# A nanobody against a bacterial SMI1/KNR4 family protein

Target, the SMI1/KNR4 family protein: MKLTDLSPLTARHRHHALSFTFGDFRADPALESLQWPDDVLEQFLFDHGDNAAFVYDYGGLDLRDITWRLETIPTADFHGIPTGASDAGCIESFADNPVHWISVRPPEIGRRWEDHGTWLRPPILIDRRLLDPSDTGLQVVEGRTRVGVLLGRLREELYVASHHEAWVGHP

Starting nanobody, numbered sequentially along the chain: QVQLQESGGGLVQPGGSLRLSCAASGSNLIFDEMGWYRQAPGKQRELVAAITFVGVTFYADSVKGRFTISRDNAKNTVYLQMNSLKPEDTAVYYCTAFVEDIRAYYWGQGTQVTVSS

This is the structural model for those sequences.
Amino acid sequence: MKLTDLSPLTARHRHHALSFTFGDFRADPALESLQWPDDVLEQFLFDHGDNAAFVYDYGGLDLRDITWRLETIPTADFHGIPTGASDAGCIESFADNPVHWISVRPPEIGRRWEDHGTWLRPPILIDRRLLDPSDTGLQVVEGRTRVGVLLGRLREELYVASHHEAWVGHP
Amino acid sequence: QVQLQESGGGLVQPGGSLRLSCAASGSNLIFDEMGWYRQAPGKQRELVAAITFVGVTFYADSVKGRFTISRDNAKNTVYLQMNSLKPEDTAVYYCTAFVEDIRAYYWGQGTQVTVSS
């Protein structure tokens, strides 16, 4: 099952945003065979599944081949971490002014960074072998803003934790 | 309360050009993907073009090479330059945006483009 096979379901969020909730999405029988964590279903499929750029990067993934684990990732592993082609340069752009990008979000985001040196909601990473068996390492699928802020805070010598939670998709 | 306001639609002869604009108002939010959809009478709304925050672009095959999408992040505005217009481009053009932090899609009210001799 590929992301594009879910197009009728993912399109409902864009075209019925006022009435079609994540709860409605999650309850759809098409998703029962995935056994994905709710947070991954929401951030990956519900939020982005109808975005042209996201479908370009991830439309060919076999969603049933992915095993998700919530992992703790060292800060150093985010340096130079790749994204999909649609997100090229995004992390760098958000790293340029992390204080601004935090300030435009709900206040609990800023408090989390100040108190714990990390993001509130774990981003979504995948093992790049899911995209091409000859590739190595991890790729950011969702959370370019969060990773950008992390790297920007390091550059400005602001508090950053040594490790960060992330959802990691494995083959 | 995010609002998207389109402008620049109108009547144009085949082969002509129009430039659509869409400004997002009331926001200090990050607009990740912005784009244009269109809907002709009796047809489903279809993607025309999309652009990411960092400027990566996507086009429907029917408009590739004739239409150019661009954005000004400082103004939260997306543009659609439409060249070599054809009668089949006649539709209401809708601006759309996705705001990642609140996980919400937004639509403009639409602007009519009519290509007719």

The largely helical site included a hydrophobic patch (target Phe94, Trp101 and Val104), acidic Asp47 and Glu142, and basic Arg14, Arg105, Arg121 and Arg144. All structures and binding effects were computed, not measured. Each mutant was compared with the parent sequence, the best nanobody up to that point.

## CDR3 and the surface around target Asp47

In Asn28Ile/Arg103His/Tyr105His, Asn28 had rested on target Val104, Arg103 had salt-bridged target Asp47, and Tyr105 had hydrogen-bonded to target Asn51 and the Asp47 backbone. Following these mutations, predicted binding was reduced. No reliable pose emerged, so the cause could not be located.

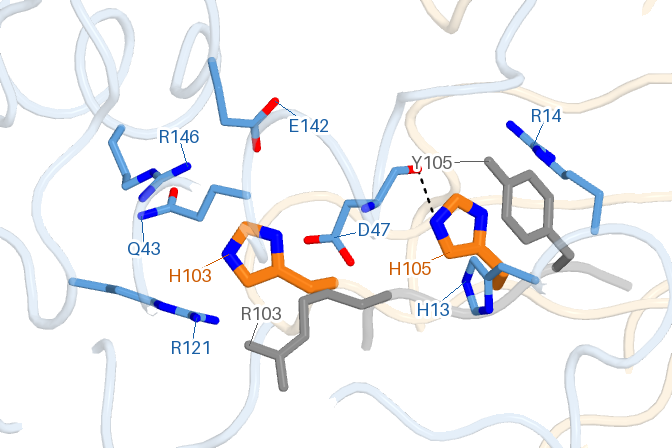
Arg103His/Tyr105His near target Arg14, Asp47 and Arg121, with old side chains gray, new ones orange and target residues blue. Only one of the repeated predictions is pictured each time, with dashes for its possible hydrogen bonds; the description keeps to bonds found in a majority of the models.

Glu100Ser/Arg103His/Tyr105Trp replaced the same CDR3 pair, plus a glutamate that paired with target Arg144 but lay near like-charged Glu142. With the binder so modified, its predicted affinity held about steady, and the parent stayed. His103 hydrogen-bonded to target Asp47 and Arg121, Trp105 lay against target His13, Arg14 and Asn51, and Ser100 only grazed the surface. Relief of charge repulsion may have offset the lost salt bridges.

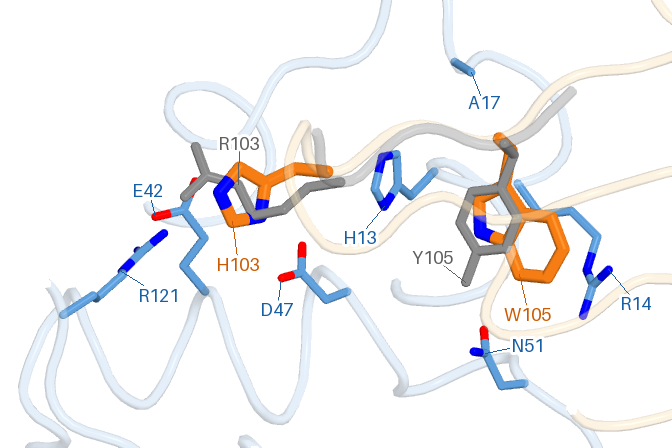
Arg103His/Tyr105Trp near target Arg14, Asp47, Asn51 and Arg121.

Val56Ile/Phe98Met/Asp101Glu altered contacts with target Ser86, Asp47/His48 and Arg105, respectively. The computed verdict was a large loss. The binder could not be placed with confidence, which suggested that shape mattered even when charge and hydrophobicity were conserved.

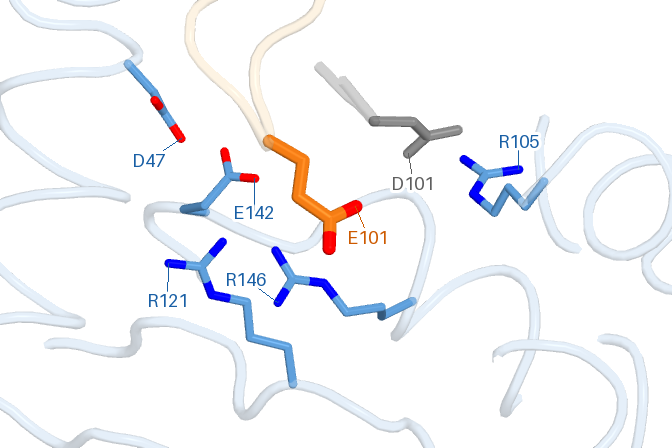
Asp101Glu, laid onto the parent's pose, near target Arg105 and Arg146.

## The hydrophobic contacts and their polar surroundings

In Ile30Met/Phe53Arg/Asp101Glu, Ile30 and Phe53 had both leaned on target Phe94 and Trp101, while Asp101 had salt-bridged target Arg105. The call for this mutant was that predicted binding was sharply down. Its pose was uncertain. Putting a charge against aromatic residues may have been costly, though Asp101Glu was again a suspect.

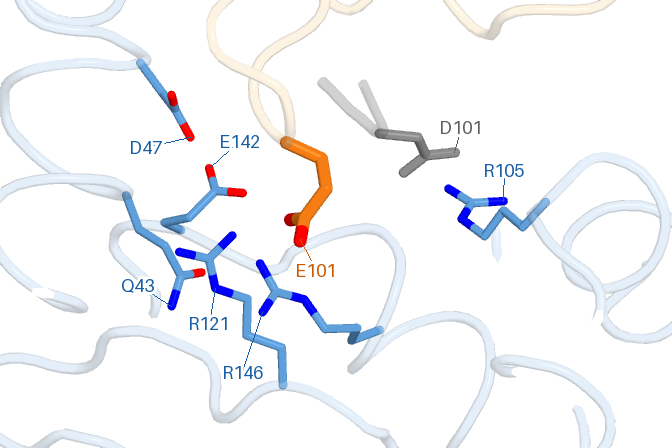
Asp101Glu, overlaid on the parent's pose, with target Arg105, Glu142 and Arg146.

Asp32Ser/Val56Asn/Tyr105Ser replaced a salt-bridge partner of target Arg144, a contact with target Ser86, and the ring beside target His13, Arg14 and Asn51. The modelled binding outlook was strongly negative. No dependable pose was found, perhaps because small polar side chains supplied neither the charge nor the packing.

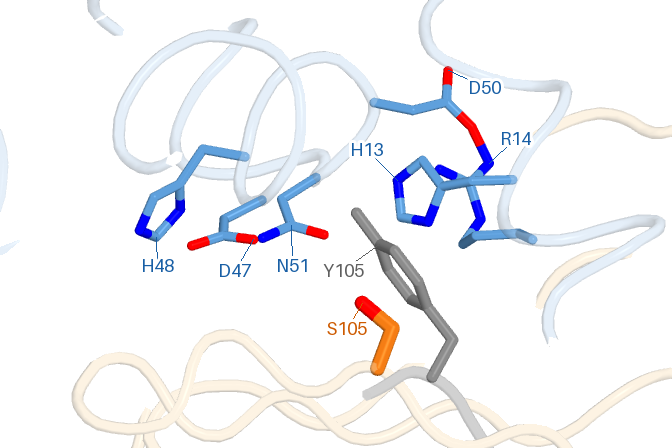
Tyr105Ser near target His13, Arg14, Asp47 and Asn51.

Asn28Leu/Phe53Tyr/Arg103Lys changed residues that had touched target Val104, Phe94/Trp101 and Asp47, respectively. The predicted effect was weaker binding. Leu28 met target His100, and Lys103 paired with target Glu142 but approached like-charged Arg146. Tyr53 had no consistent contact, and binder Phe98 left target Asp47 and His48. The lost aromatic packing probably outweighed the new contacts.

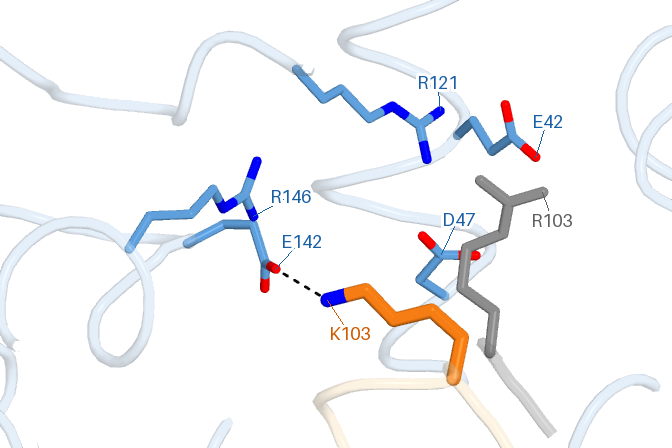
Arg103Lys among target Asp47, Glu142 and Arg146.

In Thr52Tyr/Phe98Met/Arg103Met, Thr52 had hydrogen-bonded to the target's Ser86 backbone, and the other two had met target Asp47. Following these mutations, predicted binding was greatly reduced. The complex was poorly defined. Tyrosine may have been too bulky for threonine's place, and methionine could not supply arginine's polar bonds.

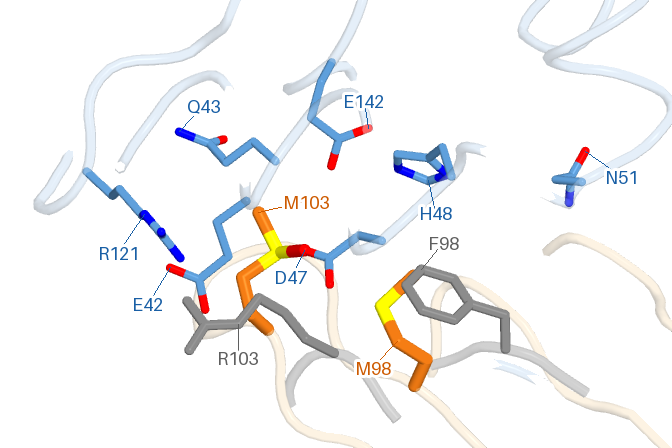
Arg103Met/Phe98Met near target Asp47, His48 and Arg121.

Asn28Met/Ile30Val/Val54His modified side chains lying on target Val104, Phe94/Trp101 and Cys90, respectively. Through these changes, computed affinity fell. Without a trustworthy pose the reason remained open, although a polar ring might have fitted poorly beside Cys90.

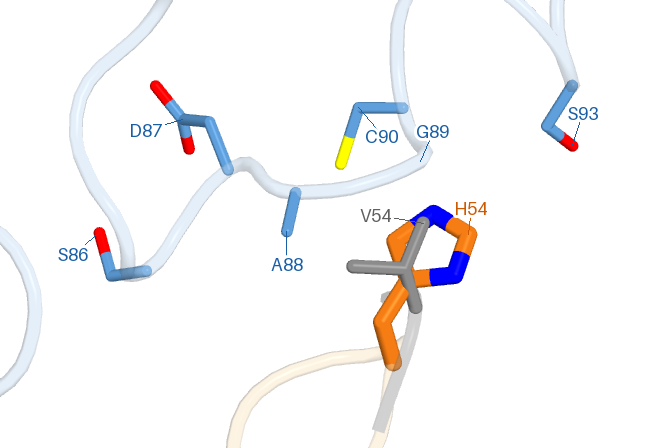
Val54His near target Ser86, Asp87 and Cys90.

In Glu33Ser/Phe58Ile/Asp101Leu, Glu33 had bonded to target Arg14 and the Ala52/Ala53 backbone, Phe58 had covered target Ala52, Ala53 and Tyr56, and Asp101 had paired with target Arg105. The predicted verdict was a heavy loss. No clear binding mode remained, plausibly because acids facing arginines were removed along with a broad ring.

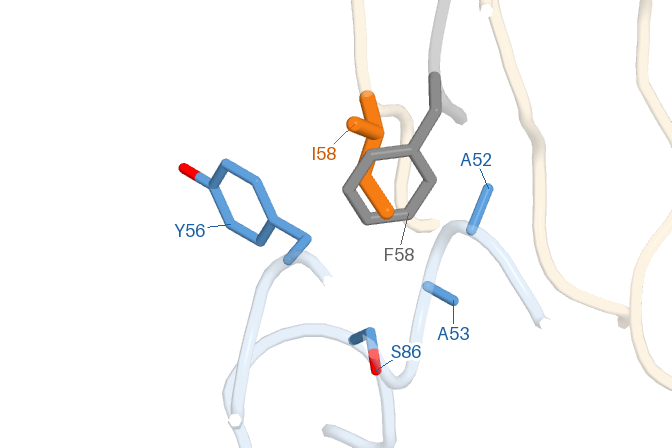
Phe58Ile beside target Ala52, Ala53 and Tyr56.

## CDR1 and the surface around target Trp101

In Leu29Phe/Ile30Gly/Arg103His, Leu29 had only brushed target Val104, Ile30 had sat on target Phe94 and Trp101, and Arg103 had bound target Asp47 close to like-charged Arg121. The call was that predicted binding was sharply up, and this mutant became the parent sequence.

Phe29 settled on target Val104, and its backbone hydrogen-bonded to target Arg105. Gly30 made little contact, but binder Ser27 reached target Val104, while binder Asn28 met target Trp101 and made a backbone hydrogen bond to target His100. Glycine may have let the loop reseat. His103 bonded to both target Asp47 and Arg121, presumably easing repulsion. Since Arg103His had appeared earlier without a gain, the CDR1 pair probably contributed, though no mutation was isolated.

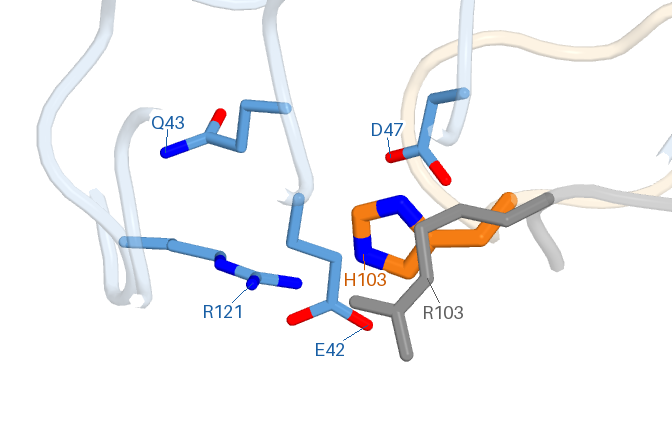
Arg103His near target Gln43, Asp47 and Arg121.

Asn28Ile/Phe29Leu/Gly30Ile restored the original residues at 29 and 30 and replaced the asparagine, in the stretch facing target His100, Trp101, Val104 and Arg105. The computed outlook for binding was strongly negative. The pose became unreliable, consistent with a dependence on the reseated loop, though Asn28Ile could also have been responsible.

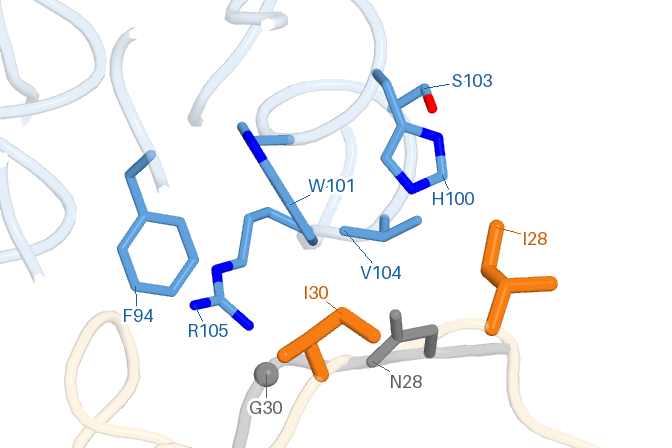
Gly30Ile/Asn28Ile near target Phe94, His100, Trp101 and Val104.

In Asn28His/Phe53Gln/Tyr105Arg, Asn28 had touched target His100 and Trp101, Phe53 target Ser93, Phe94 and Trp101, and Tyr105 target His13, Arg14, Asp47 and Asn51. The likely effect, as modelled, was much weaker binding. No convincing placement was obtained. Glutamine may have covered the aromatic patch poorly, and the new arginine risked repulsion from target Arg14.

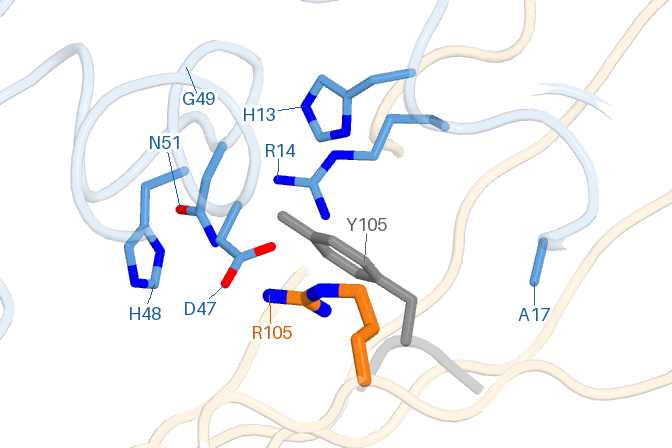
Tyr105Arg near target Arg14, Asp47 and Asn51.

Ser27Tyr/Asp32Ser/Phe58Leu altered a contact with target Val104, the salt bridge to target Arg144, and packing on target Ala52, Ala53, Tyr56 and Ser86. Following these mutations, predicted binding dropped steeply. Leu58 kept all but Ser86, whereas Tyr27 and Ser32 found no lasting partner. Binder Asn28 and Phe29 also lost their backbone hydrogen bonds, pointing to a loosened CDR1.

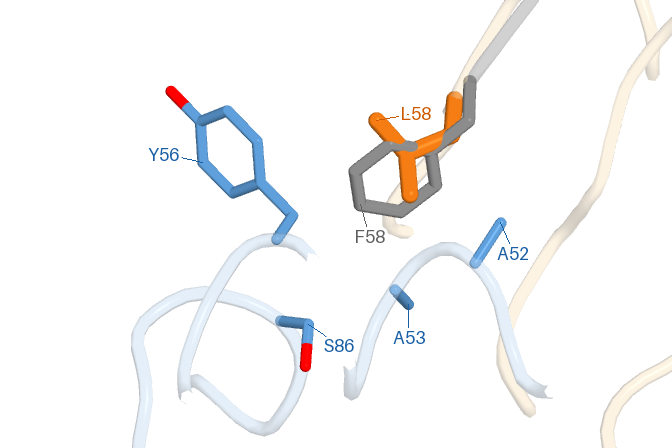
Phe58Leu against target Ala52, Ala53, Tyr56 and Ser86.

In Asn28Met/Glu33Gln/Glu100Gln, Asn28 had met target His100 and Trp101, while the glutamates had bonded to target backbone and salt-bridged target Arg14 and Arg144, respectively. With these changes, the binder's computed affinity fell far. The pose was unresolved. Neutral amides could not form salt bridges, but Glu100 had been replaced before without a net loss, so the other mutations may have mattered more.

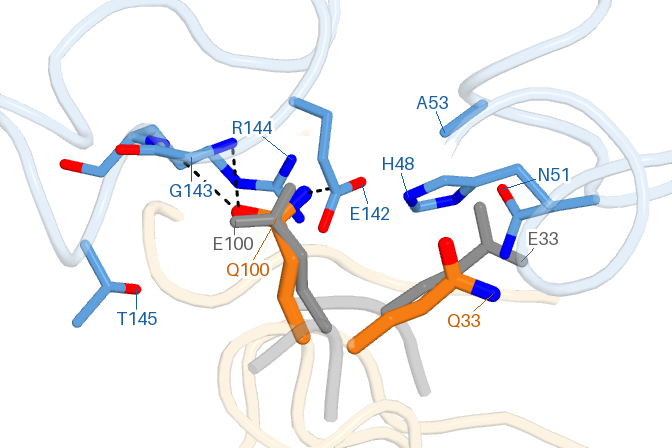
Glu100Gln/Glu33Gln near target Asn51, Ala53, Glu142 and Arg144.

## CDR2 and CDR3 along target Asp47 to Tyr56

In Ser27Thr/Phe58Met/His103Tyr, Ser27 had touched target Val104, Phe58 had lain across target Ala52, Ala53, Tyr56 and Ser86, and His103 had linked target Asp47 and Arg121. The modelled verdict was a large loss. No firm pose resulted. Tyrosine may have been too long to reproduce histidine's hydrogen bonds.

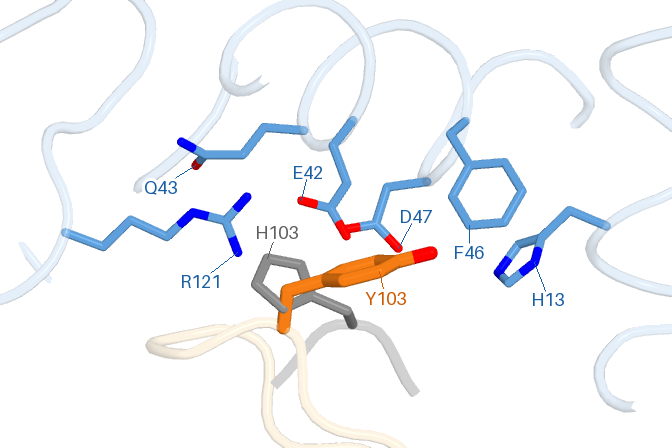
His103Tyr near target Gln43, Asp47 and Arg121.

In Val56Phe/Ile102Leu/Tyr105His, Val56 had rested on target Ser86, Ile102 on target Pro106, and Tyr105 on target His13, Arg14, Asp47 and Asn51. The call was that predicted binding was up, and the mutations were carried forward.

Phe56 added packing on target Tyr56, and Leu102 stayed on target Pro106. His105 kept the hydrogen bonds to target Asn51 and the Asp47 backbone but gave up His13 and Arg14. Binder Glu33 and Trp107 lost their polar bonds to target Arg14. The added aromatic contact may have outweighed these losses. Tyr105His had also appeared in a weaker mutant, so its own effect remained uncertain.

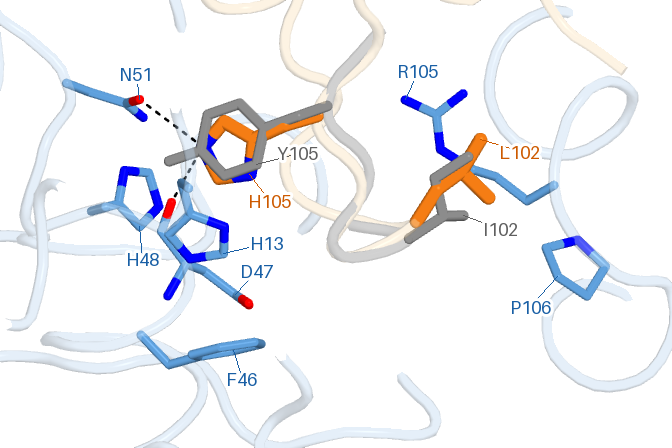
Tyr105His/Ile102Leu near target Asp47, Asn51 and Pro106.

## What the target wanted from a binder

This last mutant was the best overall. It carried Leu29Phe/Ile30Gly/Val56Phe/Ile102Leu/Arg103His/Tyr105His, had a confidently modelled interface, and was predicted to bind far better than the starting nanobody.

Final sequence: QVQLQESGGGLVQPGGSLRLSCAASGSNFGFDEMGWYRQAPGKQRELVAAITFVGFTFYADSVKGRFTISRDNAKNTVYLQMNSLKPEDTAVYYCTAFVEDLHAHYWGQGTQVTVSS

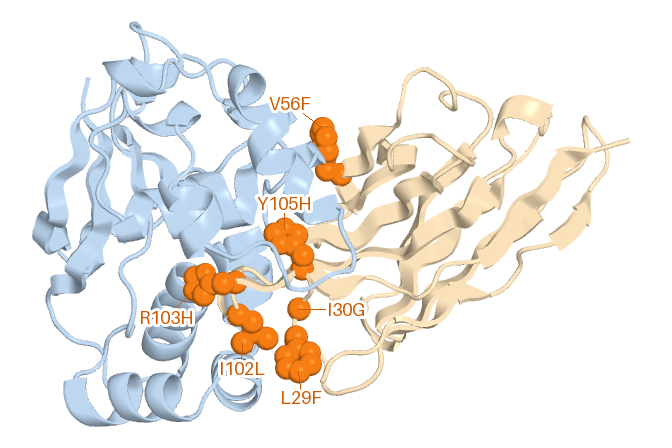
The whole final complex, with the target pale blue, the binder pale orange and side chains differing from the start as orange spheres.

Because mutations came in groups, these preferences were inferences. The predictions favored a CDR1 with Ser27, Asn28, Phe29 and Gly30 along target His100, Trp101 and Val104. In CDR2 they favored phenylalanine at 53 against target Phe94 and Trp101, phenylalanines at 56 and 58 near target Tyr56 and Ala52, and compact Thr52 and Val54 beside target Ser86 and Cys90.

Acidic Asp32, Glu100 and Asp101 suited target Arg144, Arg105 and Arg146, with Glu100 apparently the most negotiable. Glu33 retained its bonds to target backbone. Around target Asp47, the predictions favored Phe98 for packing and histidine at 103, able to both donate and accept hydrogen bonds between Asp47 and Arg121. Position 105 accommodated a ring, whether tyrosine, tryptophan or histidine.

The changes to avoid were replacing Asn28, Phe53, Phe58 or Phe98, neutralizing Asp32 or Glu33, and lengthening or neutralizing Asp101. Every mutant containing one of these was predicted to bind more weakly than its parent.